# Side Chains at a Nanobody Interface with a DinB-like Domain

## The acidic corner and its surroundings

A glutamate beside an exposed leucine is the most distinctive feature of this site: a negative charge at the edge of a greasy patch. It belongs to a DinB-like domain-containing protein, the target, and the binder is a nanobody (VHH). All structures and outcomes here are computed, not measured in a laboratory.

Target sequence: MTDTAPRTPADAVTAMVDHVLTLAATWPNWDGKLAHVDDRVYTPHKAIRRVADHLIDHLAELEARLAGEEPRPDHWHASTVTTEADLAPFTPQDFDEARSRLTRLARIWANRLDALSDDQLDDSPGEGWSFRELAHHLEGSTYYADAVGDLS

Starting nanobody sequence: QVQLVESGGGVVQPGRSLRLSCAASGSTSGLILMGWYRQAPGKQRELVASIIVSKGTTNYADSVKGRFTISRDNSKNTMYLQMNSLKPEDTAVYYCYAFAVDTDPGGRPREGDYWGQGTQVTVSS

The two are predicted to dock like this:
């Protein structure tokens, strides 16, 4: 049963990670077939890596802005590329590691977002996203897990 | 641009062996995965076996584990599928597959799937 109230920014990030981990729990069943979506290739390992990269890089952006500093641009050209590590089997140990890492990142995000007032969340930097918009952007990271899908 | 050429298909009796070969040519420096797929009449194409190019890590469909062996000769850019204890259910067109990651001169990454023409394997009495 879904809550009809709007999600807070913290809940949006938490819900994204919960969705990713629900799917990832099935990925030890992965047979090695590459998932082709929108002219891109995904695997269980790649999906986890892409989600984690988004959480990490945007956290760096958030922390720089809160410190009054200009965020440094990321250099994402390699992140979209499938690596040999992405092609490896996805084991129960890989799932345990992914769950630990993503859960801790989601908690960091939730704590930071919950500490901000509505004015701070909605403050626009001009050419970028407000923090509320950034949380919504992160919510879209379910795309990477959905590309691999439910493998039960 | 990678070109894949299979060989080694044929008609054999159950219990016999065949060895498929796939030679890769062209821009092969970006290859990171090679494999074999098969498609029986009226069925979807399925992964049979794959090998990660640099590490040699292999993966097999459950239906062929213990009977089929994938290997690769790095010096010749040639992949093999040794198919032992063949069964009628192994009858299919077998396709060589490769996945490559290249960087164009402008620095943009490109991923590509490459398929061979297929070779028929028929296992019947």
């Amino acid at each position: 049963m879904t809550d009809t109230a709007p999600r807070t920014p913290a809940d949006a990030v938490t819900a994204m990670v919960d969705h990713v981990l629900t799917l990832a729990a099935t990925w030890p069943n992965w047979d090695g077939k590459l998932a082709h979506v929108d002219d891109r290739v995904y695997t269980p390992h790649k999906a986890i890596r892409r989600v984690a990269d988004h959480l990490i890089d945007h956290l760096a952006e958030l922390e720089a802005r809160l410190a009054g500093e200009e965020p440094r641009p990321d250099h994402w050209h390699a992140s979209t590329v499938t690596t040999e590590a992405d092609l490896a089997p996805f084991t129960p140990q890989d799932f345990d590691e992914a769950r630990s890492r993503l859960t801790r990142l989601a908690r960091i995000w939730a704590n930071r977002l919950d500490a901000l007032s509505d004015d701070q969340l909605d403050d626009s930097p001009g050419e970028g996203w407000s923090f509320r918009e950034l949380a919504h952007h992160l919510e879209g990271s379910t795309y990477y897990a959905d590309a691999v899908g439910d493998l039960s | 641009q990678v070109q894949l050429v299979e060989s080694g298909g044929g008609v054999v009796q159950p219990g016999r062996s065949l060895r498929l070969s796939c030679a890769a040519s062209g821009s092969t420096s970006g290859l990171i995965l090679m494999g074999w797929y098969r498609q029986a009449p009226g069925k979807q194409r399925e992964l049979v076996a794959s090998i990660i190019v640099s590490k040699g890590t292999t993966n097999y469909a459950d239906s062929v584990k213990g009977r089929f062996t994938i290997s690769r000769d790095n010096s010749k850019n040639t992949m093999y599928l040794q198919m032992n204890s063949l069964k009628p259910e192994d009858t299919a067109v077998y396709y060589c597959y490769a996945f490559a990651v290249d960087t164009d001169p402008g620095g943009r990454p490109r991923e590509g799937d490459y398929w061979g023409q297929g070779t028929q394997v028929t296992v019947s009495s």

The glutamate is target E84 and the leucine is L87, both helical. In the starting model, binder I32 (CDR1) and I52 (CDR2) cover them, while S54 (CDR2) hydrogen-bonds to E84. L33 (CDR1) lies against target L34. In CDR3, F99 fills a pocket formed by L34, V41 and T82, V101 and P109 cover V81, E111 forms a salt bridge with K46, and D113 hydrogen-bonds to H36. This is the first template.

The first design carries I52->R + N59->H + F99->Y. Flag on this combination: possible affinity loss, predicted to be large. I52 had covered E84 and L87, N59 had reached the backbone of D31 with its side chain, and F99 had filled its pocket. The model gives no dependable placement for the replacements. Arginine is a poor substitute for a greasy residue against L87, which may contribute, but the three effects cannot be separated. The template stays unchanged.

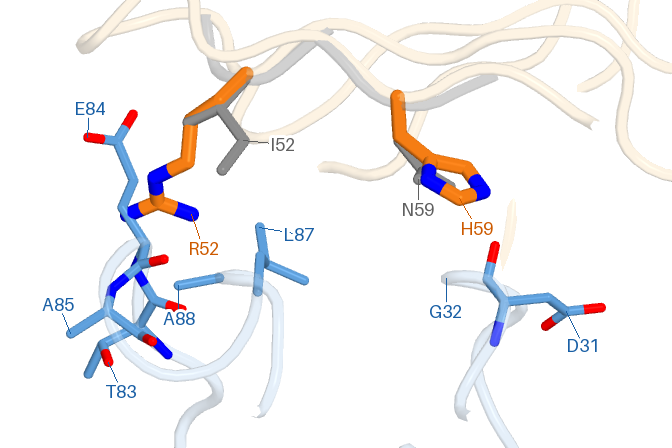
Close-up of I52->R and N59->H laid onto the earlier design's pose, with the old side chains gray, the new ones orange and target residues including D31, E84 and L87 blue. Each close-up shows one of several predicted models, with close polar atoms joined by dashes; the text goes by what most predictions agree on, which may be fewer bonds.

The next design carries P109->G alone. The effect of P109->G on binding is predicted to be neutral. The proline had rested on target V81; the glycine instead makes a hydrogen bond from its backbone to R40. Glycine has no side chain to cover V81, so that small greasy contact appears dispensable here. The template keeps P109.

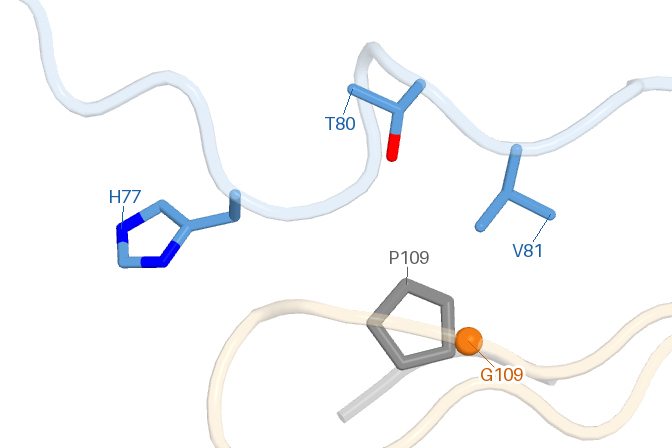
Close-up of P109->G near target residues H77, T80 and V81.

## The charged contacts of CDR3

L33->F + E111->Y + D113->T follows. Affinity annotation for the trio: a large predicted decline from the running best. Before the change, L33 touched L34, E111 paired with K46 and hydrogen-bonded to T82, and D113 engaged H36. None of the new contacts can be modelled reliably. Two of the mutations remove acids, one of them the partner of a lysine, which plausibly hurts, though no single change can be blamed. The template is retained.

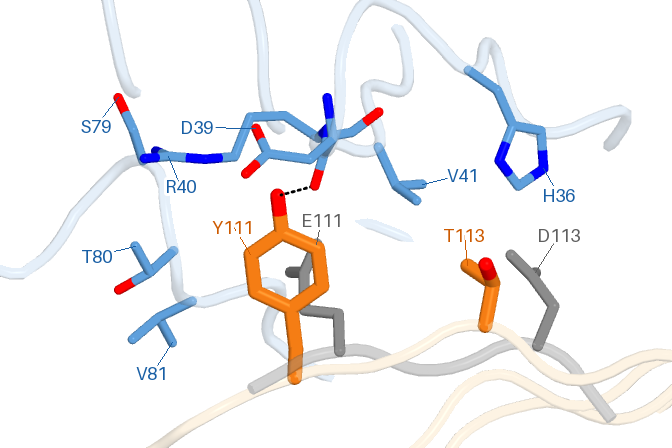
Close-up of E111->Y and D113->T near target residues H36, V41 and V81.

Another design combines L33->D + V101->A + D113->I. Flag on this trio: possible affinity loss, again predicted to be large. The original residues had covered L34, covered V81 and bonded to H36, respectively; their replacements have no trustworthy pose. An aspartate facing L34 would put charge against a greasy surface, a possible factor among three that remain entangled. The template does not change.

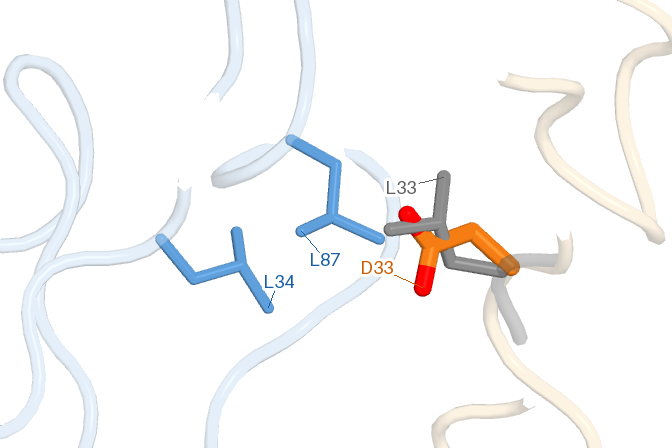
Close-up of L33->D laid onto the earlier design's pose, near target residues L34 and L87.

## CDR1 against the helix, and the CDR3 pocket

I32->L is tested by itself. The effect of I32->L on binding is predicted to be positive, and large. The isoleucine had lain against both E84 and L87, whereas the leucine keeps only the L87 contact. The two side chains are equally greasy and differ in where they branch, so a better fit is possible, but the listed contacts do not explain the gain. L32 is carried forward into the template.

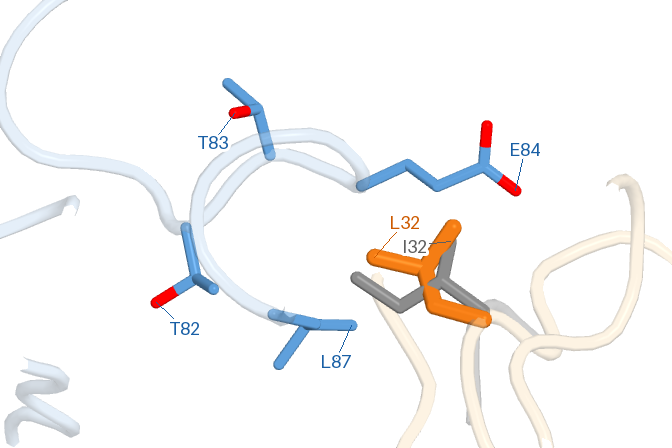
Close-up of I32->L near target residues T82, T83, E84 and L87.

S54->D + F99->L + P109->V is built on that template. Affinity annotation for the trio: a plain predicted decline from the running best. S54 had hydrogen-bonded to E84; D54 now sets a second negative charge near it. L99 keeps T82 but loses L34 and V41, while V109 still covers V81. New contacts from binder K55 to E84, Y97 to H36 and E111 to V81 do not compensate. Charge repulsion at E84 is a reasonable suspect, not an isolated cause. The template holds.

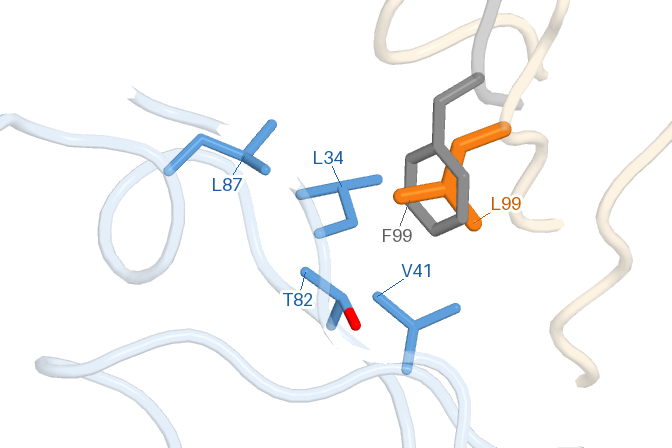
Close-up of F99->L near target residues L34, V41, T82 and L87.

The following design pairs N59->H + F99->R. Flag on the pair: possible affinity loss, predicted to be large. The template's N59 bonds to the backbone of D31 and its F99 sits among L34, V41 and T82; neither replacement settles into a convincing position. A charged arginine is ill suited to that largely greasy pocket, though N59->H changes at the same time. Neither mutation is kept.

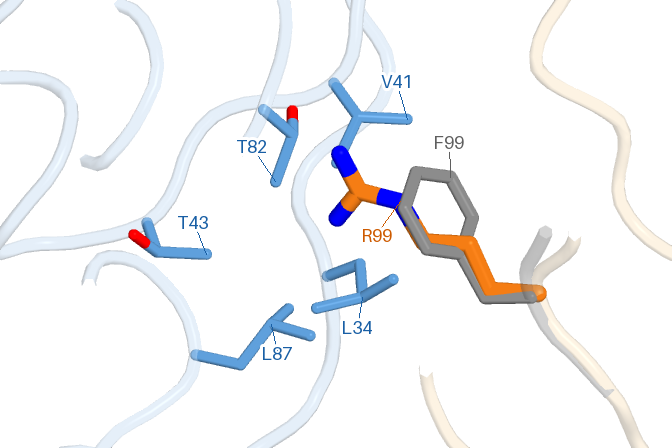
Close-up of F99->R laid onto the earlier design's pose, near target residues L34, V41, T43 and T82.

## Position 113 beside H36

D113->F is a single mutation in CDR3. The effect of D113->F on binding is predicted to be negative, and large. The aspartate had hydrogen-bonded to H36 and lain against it. The phenylalanine touches more of the target, reaching H36, D39 and V41, and binder L47 gains D31, yet the hydrogen bond is gone. Losing an acid beside a histidine is the likely cost. D113 remains in the template.

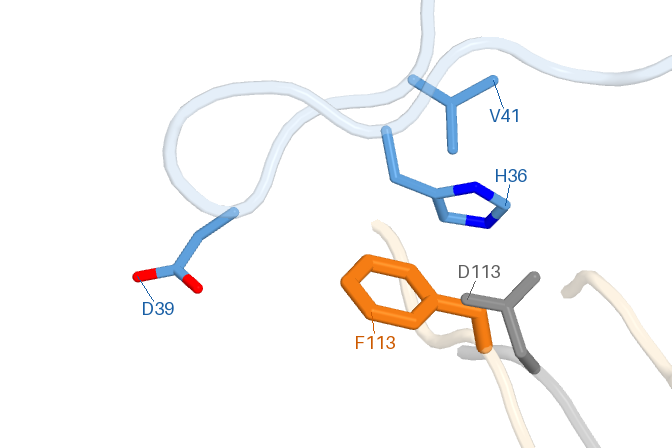
Close-up of D113->F near target residues H36, D39 and V41.

Next comes S54->K + Y97->H + D113->E. Affinity annotation for the trio: a plain predicted improvement over the running best. K54 keeps the backbone hydrogen bond to E84 and lays its side chain against that acid. H97 retains only a slight touch on L34, which Y97 had covered, but L33 now covers L34. E113 preserves both the hydrogen bond and the packing at H36, and the backbone of K55 also bonds to E84. Opposite charges at K54 and E84 may help, though the gain belongs to the set. All three mutations enter the template.

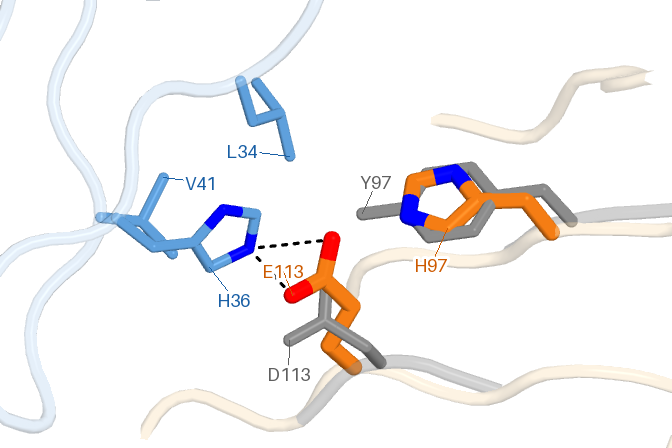
Close-up of D113->E and Y97->H near target residues L34, H36 and V41.

E113->Y then changes the new glutamate alone. Flag on E113->Y: possible affinity loss, predicted to be large. The tyrosine still hydrogen-bonds to H36 and adds packing on L34. Elsewhere, L32 gains T83 while L33 loses L34. Since the hydrogen bond survives, the missing negative charge is a more plausible reason than a missing contact. The template keeps E113.

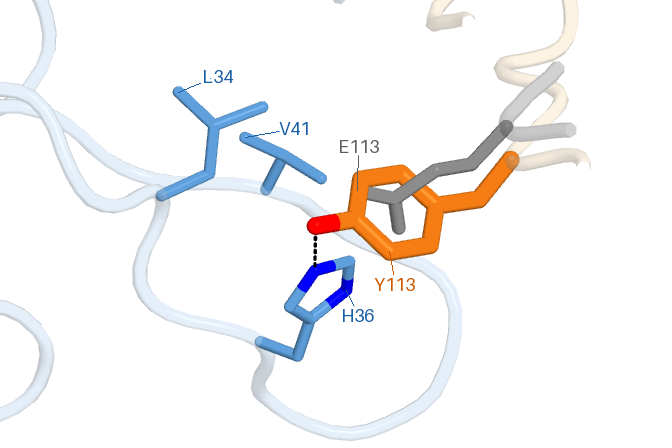
Close-up of E113->Y near target residues L34, H36 and V41.

E113->N offers a closer comparison, because asparagine is polar but uncharged. The effect of E113->N on binding is predicted to be negative, and large. N113 still rests on H36 but loses the hydrogen bond. L32 gains T83, and the backbone bond from K54 to E84 disappears. The result again suggests that polarity without an acid's charge is insufficient here. E113 stays.

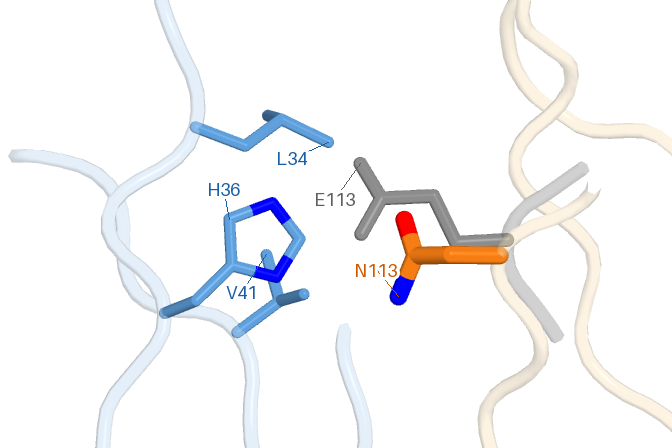
Close-up of E113->N near target residues L34, H36 and V41.

## CDR1 and CDR2 around G32 and E84

L33->R + K54->H changes two neighbouring loops. Affinity annotation for the pair: a plain predicted improvement over the running best. L33 had covered L34 and L87; R33 keeps L87 and hydrogen-bonds through its side chain to the backbone of G32. H54 retains the contacts K54 made with E84 and adds a hydrogen bond. L32 regains E84, F99 reaches L87, and N59 exchanges its D31 bond for packing on P89, while T57 leaves P89. The added polar contacts may account for the gain, but the two mutations are not separated. Both join the template.

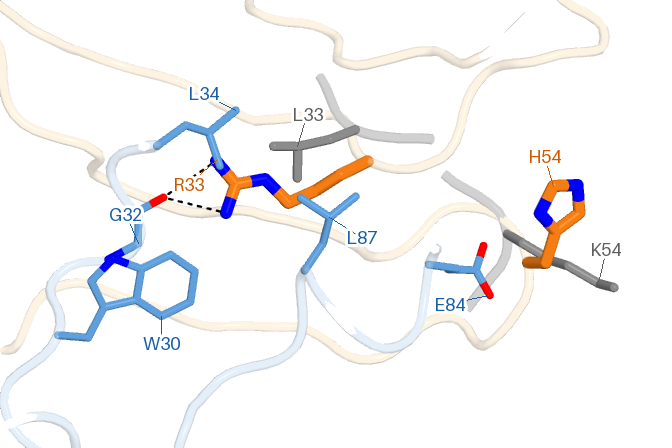
Close-up of L33->R and K54->H near target residues W30, G32, E84 and L87.

L32->F + R33->T + F99->I alters three contact residues. Flag on this trio: possible affinity loss, predicted to be large. In the template, L32 covers T83, E84 and L87, R33 bonds to G32, and F99 fills the L34, V41, T82 and L87 pocket. The substitutes cannot be placed with confidence. Threonine is too short to replace arginine's reach, one possible factor among three. The template is untouched.

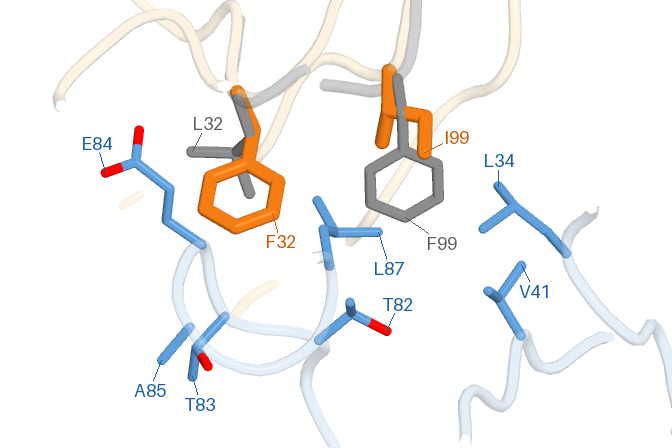
Close-up of L32->F and F99->I laid onto the earlier design's pose, near target residues L34, V41, E84 and L87.

V53->I + E113->T comes next. The effect of this pair on binding is predicted to be negative, and large. Position 53 grazes E84 both before and after. T113 rests on H36 but loses E113's hydrogen bond there and its contact with L34. R33 gains L34, E111 gains the V41 backbone, and Y37 loses K33. Removing the acid at 113 is the likelier cause, although V53->I is not excluded. The template persists.

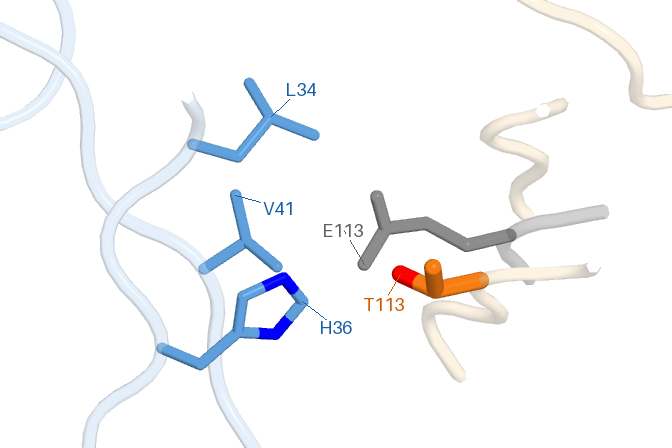
Close-up of E113->T near target residues L34, H36 and V41.

R33->L + H54->S + E113->D reverts three positions to their original residues. Affinity annotation for the trio: a plain predicted decline from the running best. L33 covers L34 and L87 but gives up the G32 bond; S54 keeps only one hydrogen bond to E84; D113 still bonds to H36. N59 regains D31 and E111 gains V41, while L32 loses E84, N59 loses P89 and R45 loses K33. Reduced polar contact at 33 and 54 may contribute, without a clear division. None of the reversions is adopted.

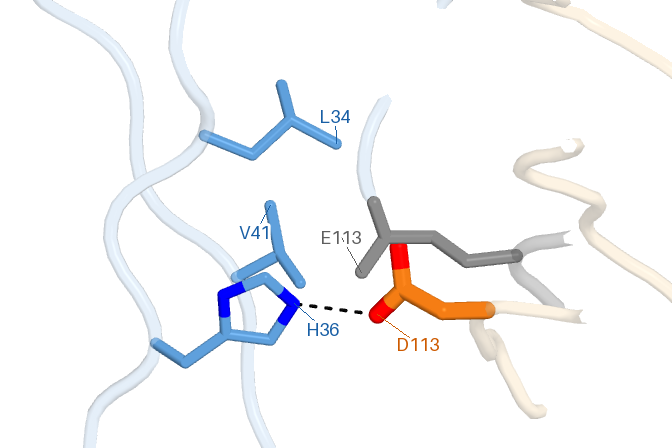
Close-up of E113->D near target residues L34, H36 and V41.

R33->F + G106->S is the remaining design. Flag on the pair: possible affinity loss, predicted to be large. F33 covers L34 and L87 but cannot make arginine's bond to G32. Position 106 has no lasting target contact in either version. L47 gains K33 and N59 gains D31, while L32 loses E84 and both Y37 and R45 lose K33. The lost polar side chain at 33 is a plausible cause, not a proven one. The template therefore stands.

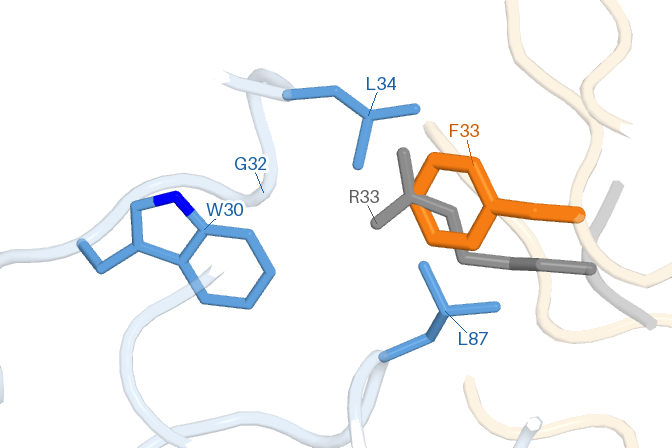
Close-up of R33->F near target residues W30, G32, L34 and L87.

The best design overall is thus the one carrying I32->L, L33->R, S54->H, Y97->H and D113->E, with a large predicted improvement over the start.

Final nanobody sequence: QVQLVESGGGVVQPGRSLRLSCAASGSTSGLLRMGWYRQAPGKQRELVASIIVHKGTTNYADSVKGRFTISRDNSKNTMYLQMNSLKPEDTAVYYCHAFAVDTDPGGRPREGEYWGQGTQVTVSS

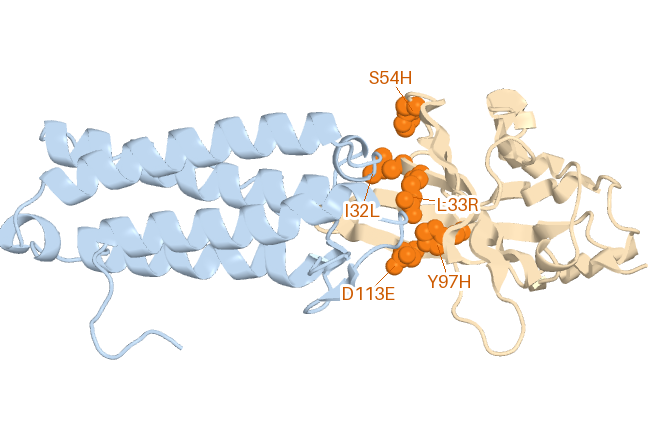
The whole final complex, with the target pale blue, the binder pale orange and the side chains that differ from the start shown as orange spheres.

## What this target wants from a binder

The predictions favor an acid at binder position 113, facing H36. Aspartate and glutamate both occur in successful templates, whereas phenylalanine, tyrosine and asparagine each bring a large predicted decline on their own; threonine and isoleucine appear only in losing combinations. Extra packing does not replace the charge.

At position 32, against L87, leucine is favored over isoleucine by a direct comparison. At 33, arginine is favored for reaching G32 while still covering L87, although every test there included other mutations. Near E84, position 54 appears to suit histidine or lysine, and a second acid is best avoided, again with the evidence shared among mutations.

The models also favor keeping greasy I52 over E84 and L87, F99 in its pocket, and E111 opposite K46. Replacements at these positions fared poorly, but only in combinations. P109 is more forgiving: glycine there is predicted to be neutral.